User: The target is the glycine cleavage system H protein from a bacterium, part of the machinery that breaks down glycine. The binder is a nanobody.
Target sequence: MTPTDLRYSMTHEWARPEGDVVTMGITDFAVAQLGDIVFLELPMPGKMVTKDAPLGVIESVKAAVDLNSPITGEIVETNKAVTENFDLLTGEPYAGGWMVKIKVSEPAEIEQLMDAKAYDTFTQSQAH
Starting nanobody: EVQLVESGGGLVQAGGSLRLSCVASGITLRNDILAWYRQPPGNERDWVATIYLDQTLYADSVKGRFTVSRDNAKNTLYLQMNSLEPEDTATYYCWDATNKIWGQGTLVTVSS

Structure prediction before any mutation:
Amino acid sequence: MTPTDLRYSMTHEWARPEGDVVTMGITDFAVAQLGDIVFLELPMPGKMVTKDAPLGVIESVKAAVDLNSPITGEIVETNKAVTENFDLLTGEPYAGGWMVKIKVSEPAEIEQLMDAKAYDTFTQSQAH
Amino acid sequence: EVQLVESGGGLVQAGGSLRLSCVASGITLRNDILAWYRQPPGNERDWVATIYLDQTLYADSVKGRFTVSRDNAKNTLYLQMNSLEPEDTATYYCWDATNKIWGQGTLVTVSS
């Protein structure tokens, strides 16, 4: 079930806006597509990121793919726990599986992300 | 009534360019998830590109050569196709995923 309070990118990152900070991770759909995860690299706090540009890398036994930022801003917190325990990502992708928190530079970009309904439509058109 | 109508297909030499248009009537495309698909002769319909607001996504086979865009004032979806190759030969369809409506298709033939 796609969380209704989040926003989503076409590359399967989710975003939770809370004031001027966005928490992000990847969806359970992305986790299922990746399979067995073997490596996760996340940026350190202080790094500037740009919407739709790579901010990290996730690797599975099948593939290595970029994690793209859903928003432009500055990394203010990085979840070290998820890089050390991938069960947080596979078991709780929207909770303990969060990846970074971004202080938003361009608030209007949030409106460019998909709501849950749009994301469900998107994954149904892509998954088939 | 509700229609998506593609145009701009034709015969082009390898290395050439074409711009496809998909004009909607009876619906407004502004906030829809829109895509281009193509069906090569004798094959299944393959995904080409998707656009939602200002986000775009492309199949690997067309990245860097094709650009999807829309003009909300004209209620039109576009596909700019550059550096065309014979394997791009197909009938191209626009798809409104939000309303689940296909266009009729426009044939693109790329000759060597």
Which part of the target does the nanobody cover?

Reply: It covers a patch made of helix and loop. The helices supply E111, Q112, A118, T121, F122, S125 and Q126; the loops supply M10, K51, D52, L113, M114 and D115. So greasy side chains sit beside polar and charged ones. On the nanobody, CDR2 does most of the work: T50 lies on F122, Y52 on M114 and A118, L53 and D54 on Q112, and L57 on M10 and F122. Q55 rests on M10 and hydrogen-bonds to the backbone of M10 and Q112. From CDR1, I33 nestles against A118, T121 and F122, while framework W47 meets Q126. Numbers run sequentially along each chain, not by an antibody scheme.

User: How are candidates judged?

Reply: Each is compared with the baseline, the best design so far, and replaces it only if predicted affinity rises. The structures are computed, and every effect on binding comes from a prediction model's assessment of the interface, not from a measurement.

User: The first candidate is L53K/D54V, two neighbours in CDR2. What happens?

Reply: Predicted affinity rises, so both mutations enter the baseline. L53 and D54 both lie against the target's Q112. K53 instead hydrogen-bonds to the backbone of E111, and V54 keeps the Q112 contact. A likely reason is charge: this edge of the target carries acidic E111, which should favor a positive side chain over a negative one. The two changes come together, so their shares are unknown.

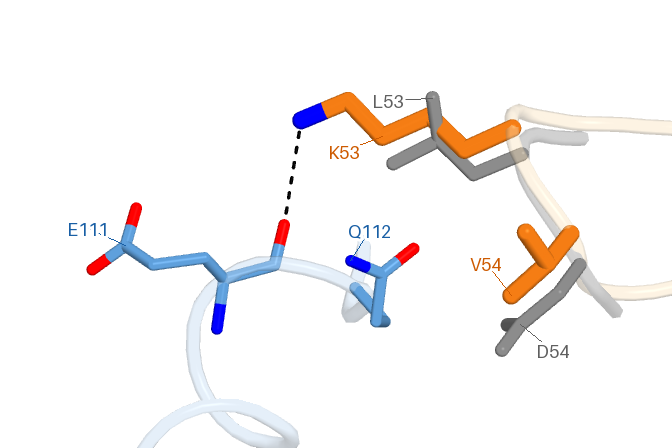
L53K/D54V in close-up, old side chains gray, new ones orange, and target residues E111 and Q112 blue. The close-ups each come from a single predicted structure, whose polar contacts are dashed; some don't hold up in repeat predictions, and the text doesn't count them.

User: Next, I33Q/T98I, pairing a CDR1 mutation with one in CDR3.

Reply: Predicted affinity falls sharply. I33 sits against A118, T121 and F122. Q33 gains hydrogen bonds to the backbone of A118 and F122 and still touches T121 and F122, yet that doesn't rescue the candidate. T98 only grazes T121, and I98 loses even that. Perhaps a polar glutamine is a poor match for a largely greasy spot, though the pair leaves the blame open.

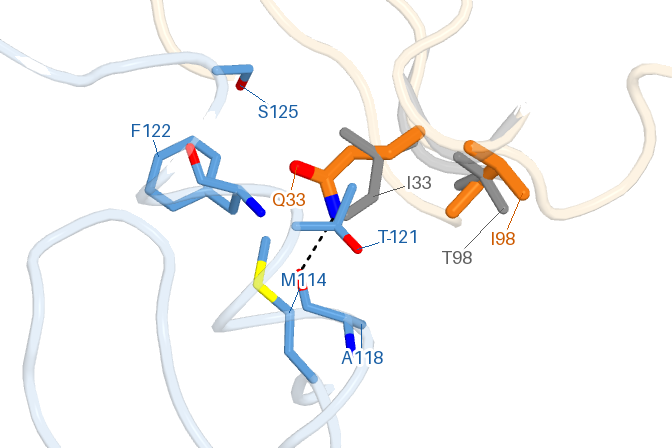
I33Q/T98I beside target residues M114, A118, T121, F122 and S125.

User: What about I33Y/Q55N, again touching CDR1 but now with a CDR2 partner?

Reply: This one also drops far below the baseline in predicted affinity. The baseline has I33 against A118, T121 and F122, and Q55 on M10 with a hydrogen bond to the backbone of Q112. In the candidate, the model can't place either new side chain with confidence. Tyrosine's extra bulk may not fit where isoleucine does, but this pair alone can't separate the two mutations.

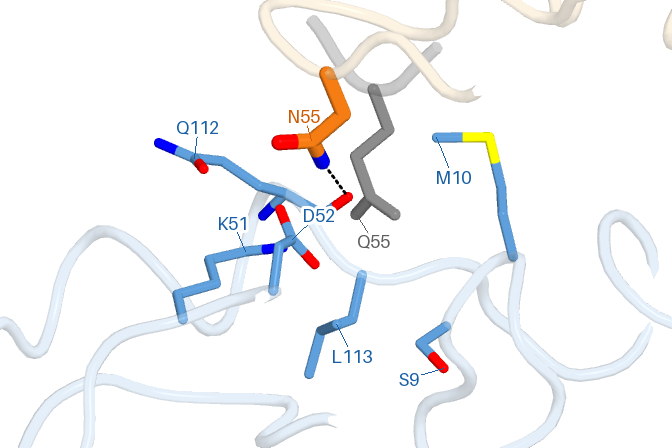
Q55N, with target residues M10, K51, D52, Q112 and L113 among those drawn.

User: Now a single mutation, L34V, in CDR1.

Reply: Predicted affinity hardly moves, and the baseline keeps L34. Neither leucine nor valine has a steady contact with the target, so a small trim between two greasy side chains would be expected to matter little.

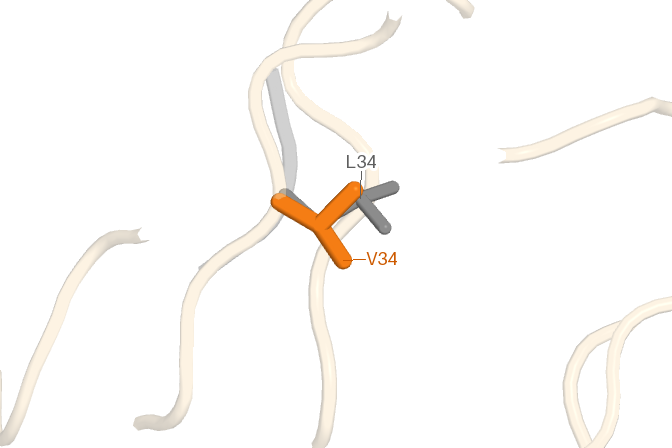
L34V, with no target residue close enough to be drawn.

User: L57F, at the far end of CDR2?

Reply: A steep fall in predicted affinity. L57 packs against the target's M10 and F122, whereas F57 has no reliable placement. Since this is the only change, the loss belongs to it. Phenylalanine is also greasy, so the problem is more likely its larger, flatter shape than its polarity.

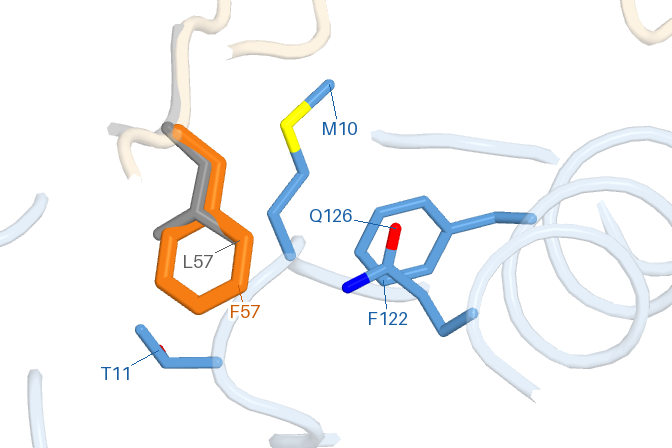
L57F near target residues M10, T11, F122 and Q126.

User: V54A/Q55L, side by side in CDR2.

Reply: Predicted affinity falls, though less drastically. A54 still touches Q112, as V54 does. L55 covers M10, Q112 and L113, but it can't make Q55's hydrogen bond to the backbone of Q112. Losing that polar link is a plausible cause, with the smaller alanine a possible contributor.

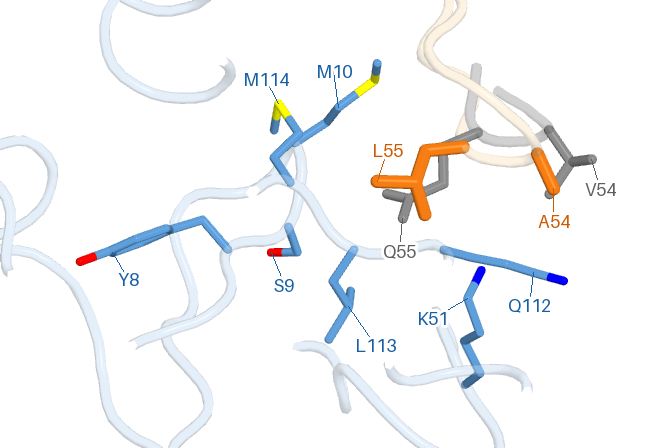
V54A/Q55L, with target residues M10, K51, Q112, L113 and M114 among those drawn.

User: T50P/Y52R, also in CDR2?

Reply: Predicted affinity collapses relative to the baseline. T50 sits on F122, and Y52 covers M114 and A118; neither P50 nor R52 is placed confidently. Arginine swaps an aromatic ring for a charged chain beside greasy target residues, which may be costly. Proline could do harm too, and the pair doesn't tell them apart.

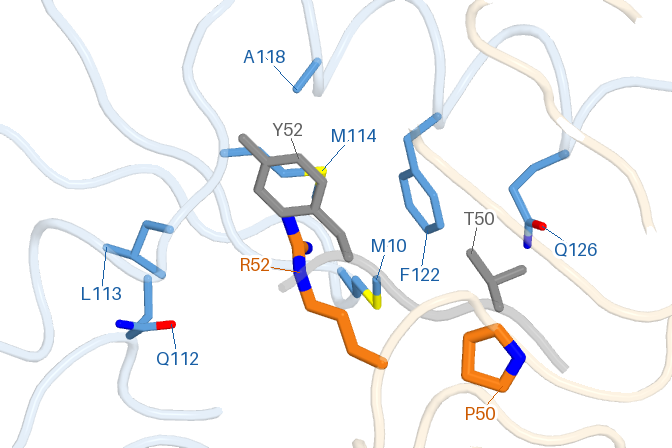
T50P/Y52R laid onto the earlier design's pose, near target residues M10, M114, A118 and F122.

User: T50V/K53Y keeps to the same loop.

Reply: It fares much worse than the baseline in predicted affinity. The baseline's T50 touches F122, and K53 hydrogen-bonds to the backbone of E111. The model has no trustworthy position for V50 or Y53. Tyrosine lacks lysine's positive charge, a possible reason for the drop, but the valine mutation may share in it.

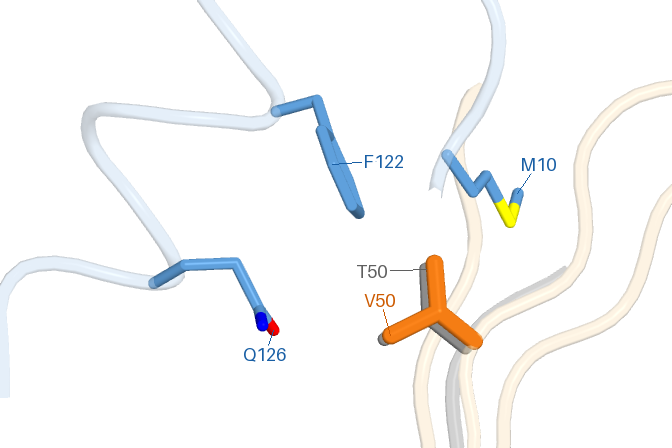
T50V near target residues M10, F122 and Q126.

User: R30K/L34A, both in CDR1?

Reply: No real change in predicted affinity, so neither mutation is adopted. None of the side chains, old or new, holds a steady contact with the target. R30K also keeps the positive charge, which fits the flat result.

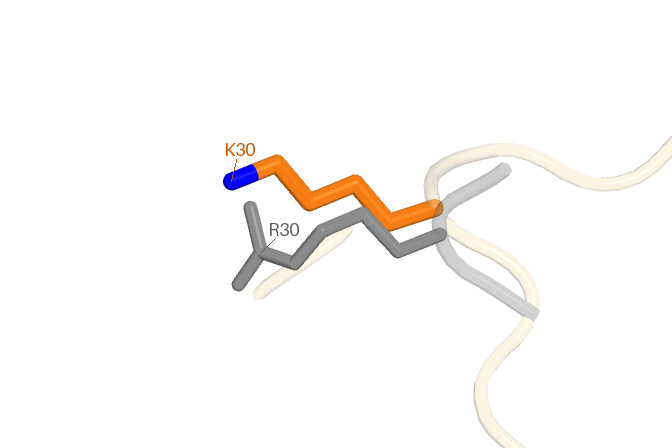
R30K, with no target residue close enough to be drawn.

User: T98D, a lone mutation in CDR3.

Reply: Predicted affinity rises, and D98 joins K53 and V54 in the baseline. The credit is D98's alone, but the contacts don't explain it: threonine and aspartate both just brush T121.

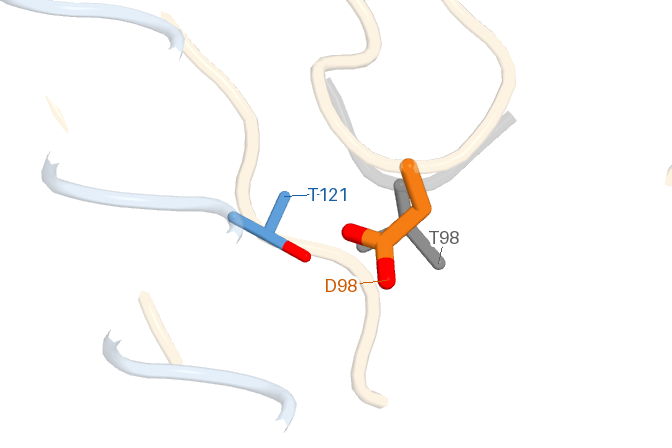
T98D beside target residue T121.

User: I51L/Y52R, back in CDR2?

Reply: Predicted affinity plunges. I51 makes only marginal contact with M10, while Y52 rests on M114 and A118. Both replacements lack a dependable pose. I51L is a mild change between greasy side chains, so losing the aromatic ring at 52 looks the likelier problem, though the pairing leaves that unproven.

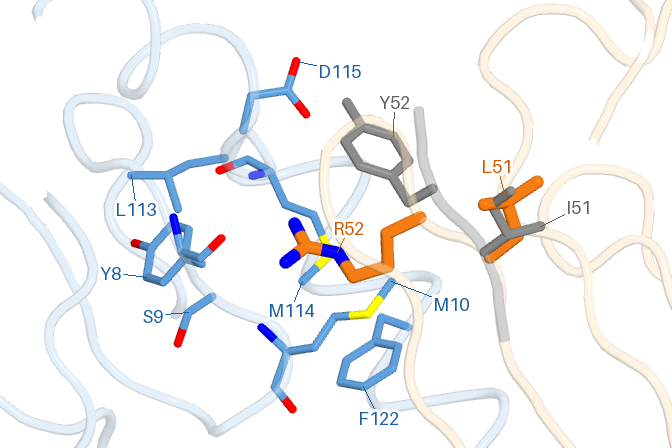
I51L/Y52R laid onto the earlier design's pose, with target residues M10, L113, M114 and D115 among those drawn.

User: And Y52H by itself?

Reply: Predicted affinity again falls a long way, this time with position 52 solely responsible. Y52's contacts with M114 and A118 have no confident counterpart in H52. Histidine is aromatic but smaller and more polar, so a ring alone seems not to be enough here; tyrosine's size probably matters as well.

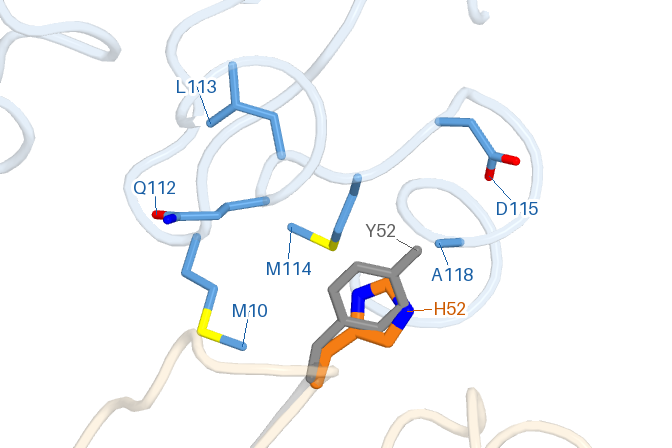
Y52H laid onto the earlier design's pose, near target residues Q112, M114, D115 and A118.

User: L57Q/D98E, one mutation in CDR2 and one in CDR3.

Reply: Predicted affinity falls, but not drastically. In this baseline L57 lies on M10; Q57 stays there and adds a hydrogen bond to M10's backbone. E98 grazes K117 as well as T121, where D98 touches only T121. So the contacts look no poorer, and they don't account for the loss. Glutamine's polarity at a greasy contact is one possible cost.

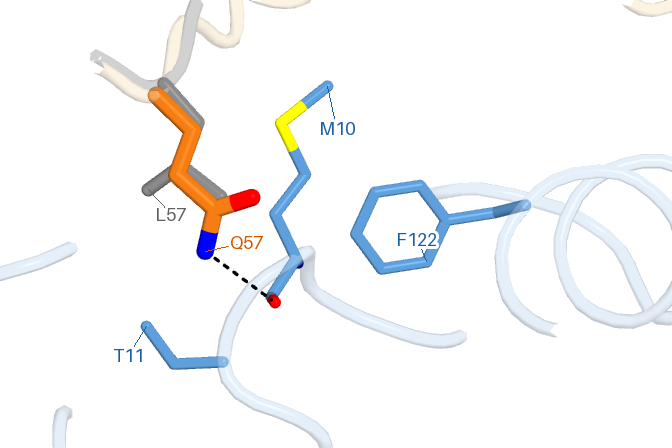
L57Q near target residues M10, T11 and F122.

User: Y52V/Q55T, two CDR2 positions already visited.

Reply: Much lower predicted affinity than the baseline. Y52 covers M114 and A118; Q55 touches M10 and L113 and hydrogen-bonds to the backbone of Q112. Neither V52 nor T55 settles into a confident position. Both new side chains are smaller, so they may leave the surface less well covered. Which one costs more can't be told.

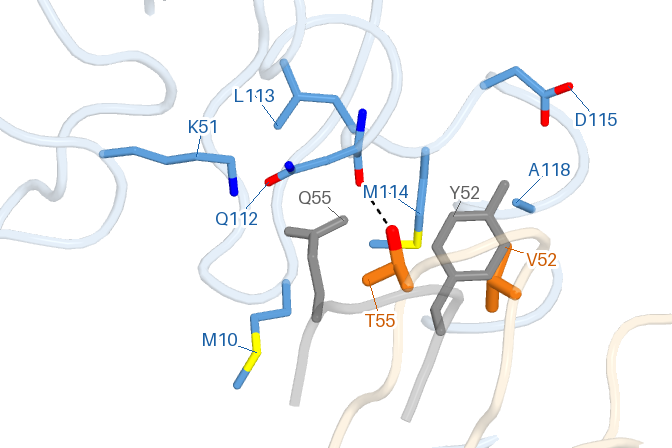
Y52V/Q55T, with target residues M10, Q112, L113, M114 and A118 among those drawn.

User: I51W/Q55M?

Reply: Predicted affinity falls heavily. I51 has just a slight touch on M10, and Q55 makes the contacts with M10, L113 and Q112 already described. W51 and M55 can't be placed reliably. Tryptophan is far bulkier than isoleucine, and methionine can't replace glutamine's hydrogen bond; either could be at fault.

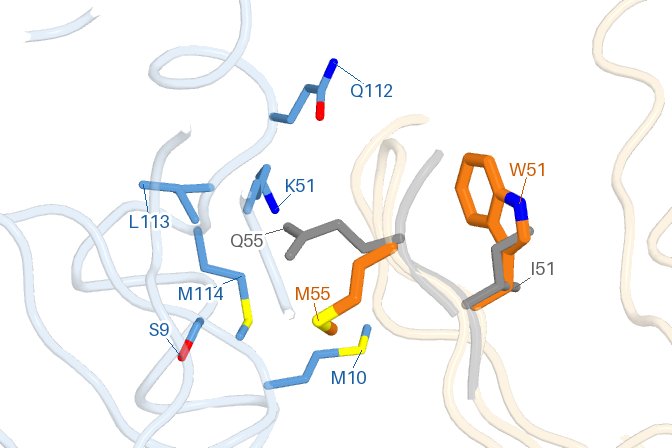
I51W/Q55M laid onto the earlier design's pose, near target residues M10, K51, Q112, L113 and M114.

User: L34V/Q55N brings back two mutations seen in earlier candidates.

Reply: Predicted affinity rises, and both mutations enter the baseline. V34 still has no steady contact. N55 stays on M10, keeps the hydrogen bond to the backbone of Q112 and gains one to K51, while giving up L113. The added polar contact is a reasonable explanation. L34V is neutral when tried alone on an earlier baseline, so N55 is the likelier source, but it isn't tested separately.

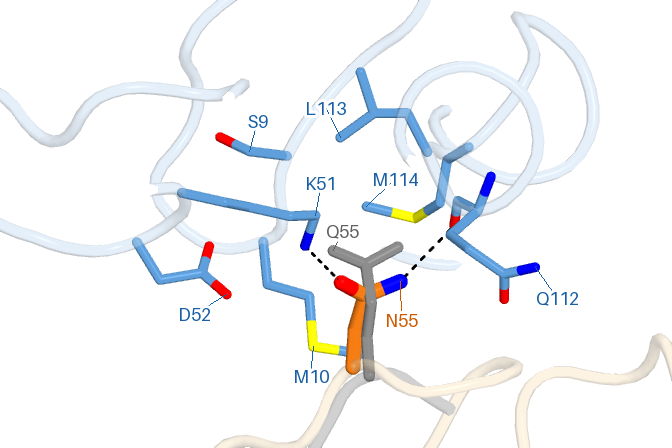
Q55N, with target residues M10, K51, D52, Q112 and L113 among those drawn.

User: T56N/D98E, in CDR2 and CDR3?

Reply: A severe fall in predicted affinity. N56 keeps the same faint touch on M10 as T56, but E98 loses D98's brush with T121. Elsewhere T50 gains contact with M10 and W95 with S125, without making up the difference. Glutamate has aspartate's charge on a longer side chain, so length may matter at 98. The contacts are too thin to settle it.

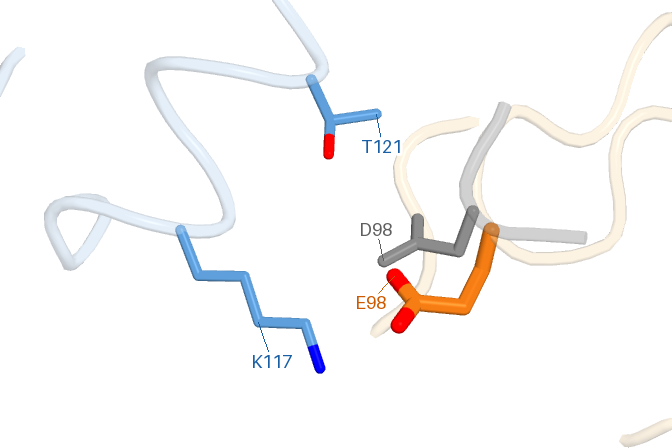
D98E near target residues K117 and T121.

User: K53S, on its own.

Reply: Predicted affinity drops steeply, and the single mutation puts the loss squarely on position 53. K53 hydrogen-bonds to the backbone of E111 and packs against Q112; S53 has no reliable pose. Serine is short and uncharged, so it probably can't do lysine's job.

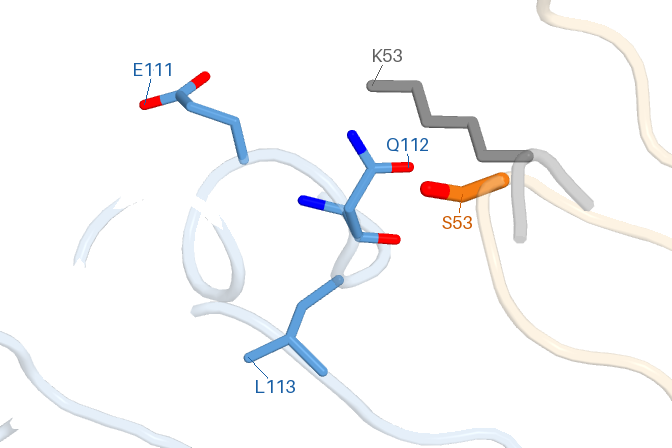
K53S laid onto the earlier design's pose, near target residues E111, Q112 and L113.

User: Y52P/N55D, both in CDR2.

Reply: Predicted affinity ends far below the baseline. Y52's cover over M114 and A118 and N55's links to M10, K51 and Q112 have no confident replacement. Proline has no aromatic ring, which probably hurts at 52. D55 might have been expected to suit positively charged K51, yet there is no sign of that here, and the pair hides its separate effect.

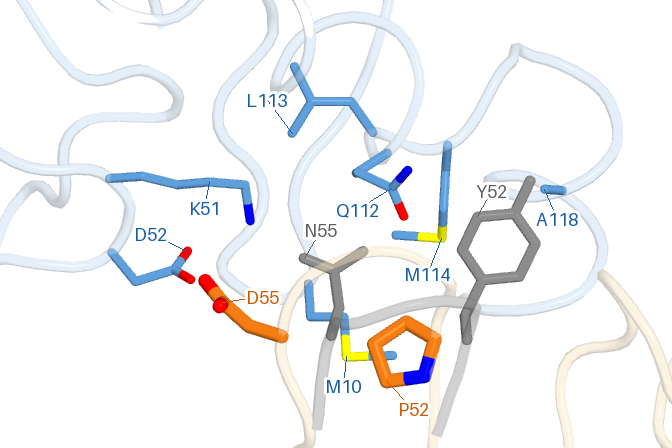
Y52P/N55D laid onto the earlier design's pose, with target residues M10, K51, Q112, M114 and A118 among those drawn.

User: Which design comes out on top, then?

Reply: The one carrying L34V, L53K, D54V, Q55N and T98D. Its predicted affinity is far above the starting design's, and its modelled interface is confident. Whether it really binds is unknown.
Final nanobody: EVQLVESGGGLVQAGGSLRLSCVASGITLRNDIVAWYRQPPGNERDWVATIYKVNTLYADSVKGRFTVSRDNAKNTLYLQMNSLEPEDTATYYCWDADNKIWGQGTLVTVSS

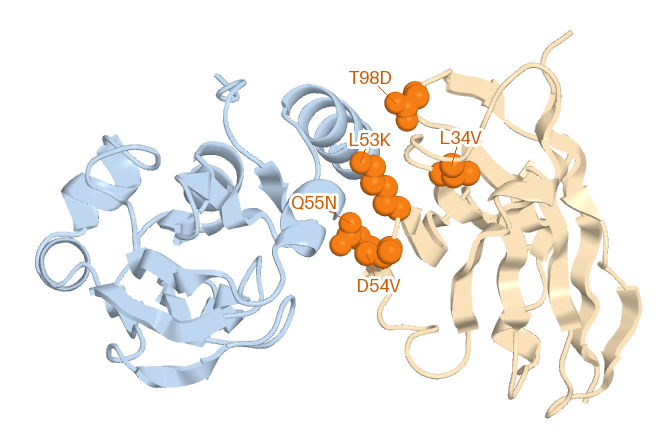
The whole complex, target pale blue and nanobody pale orange, with the side chains that differ from the start as orange spheres.

User: What does this target want from a binder?

Reply: The predictions favor a CDR2 that mixes greasy and polar contacts, backed by a greasy CDR1 residue.

Position 52 wants tyrosine over M114 and A118. Histidine fails alone, and arginine, valine and proline all fail in pairs. Position 53 wants a long, positively charged lysine that reaches the backbone of E111; serine alone loses badly, and tyrosine does so beside another mutation. At 57, leucine suits M10 and F122: phenylalanine is clearly worse, and glutamine looks worse, though only in a pair.

Position 55 favors a polar side chain that can bond to the backbone of Q112, with asparagine also reaching K51. Leucine, methionine, threonine and aspartate all appear in losing pairs, so polarity alone isn't enough. Next to it, V54 serves well against Q112, but its own share is unresolved. Isoleucine at 33 fits A118, T121 and F122; glutamine and tyrosine there both come with large losses, again in pairs.

At 98, aspartate helps for reasons the contacts don't show, and glutamate appears only in losing pairs. Positions 30 and 34 tolerate similar or smaller side chains with little effect. What to avoid, then, is bulk at 57, loss of the tyrosine at 52 or the lysine at 53, and, more tentatively, changes at 50 and 51, which only ever appear in losing pairs.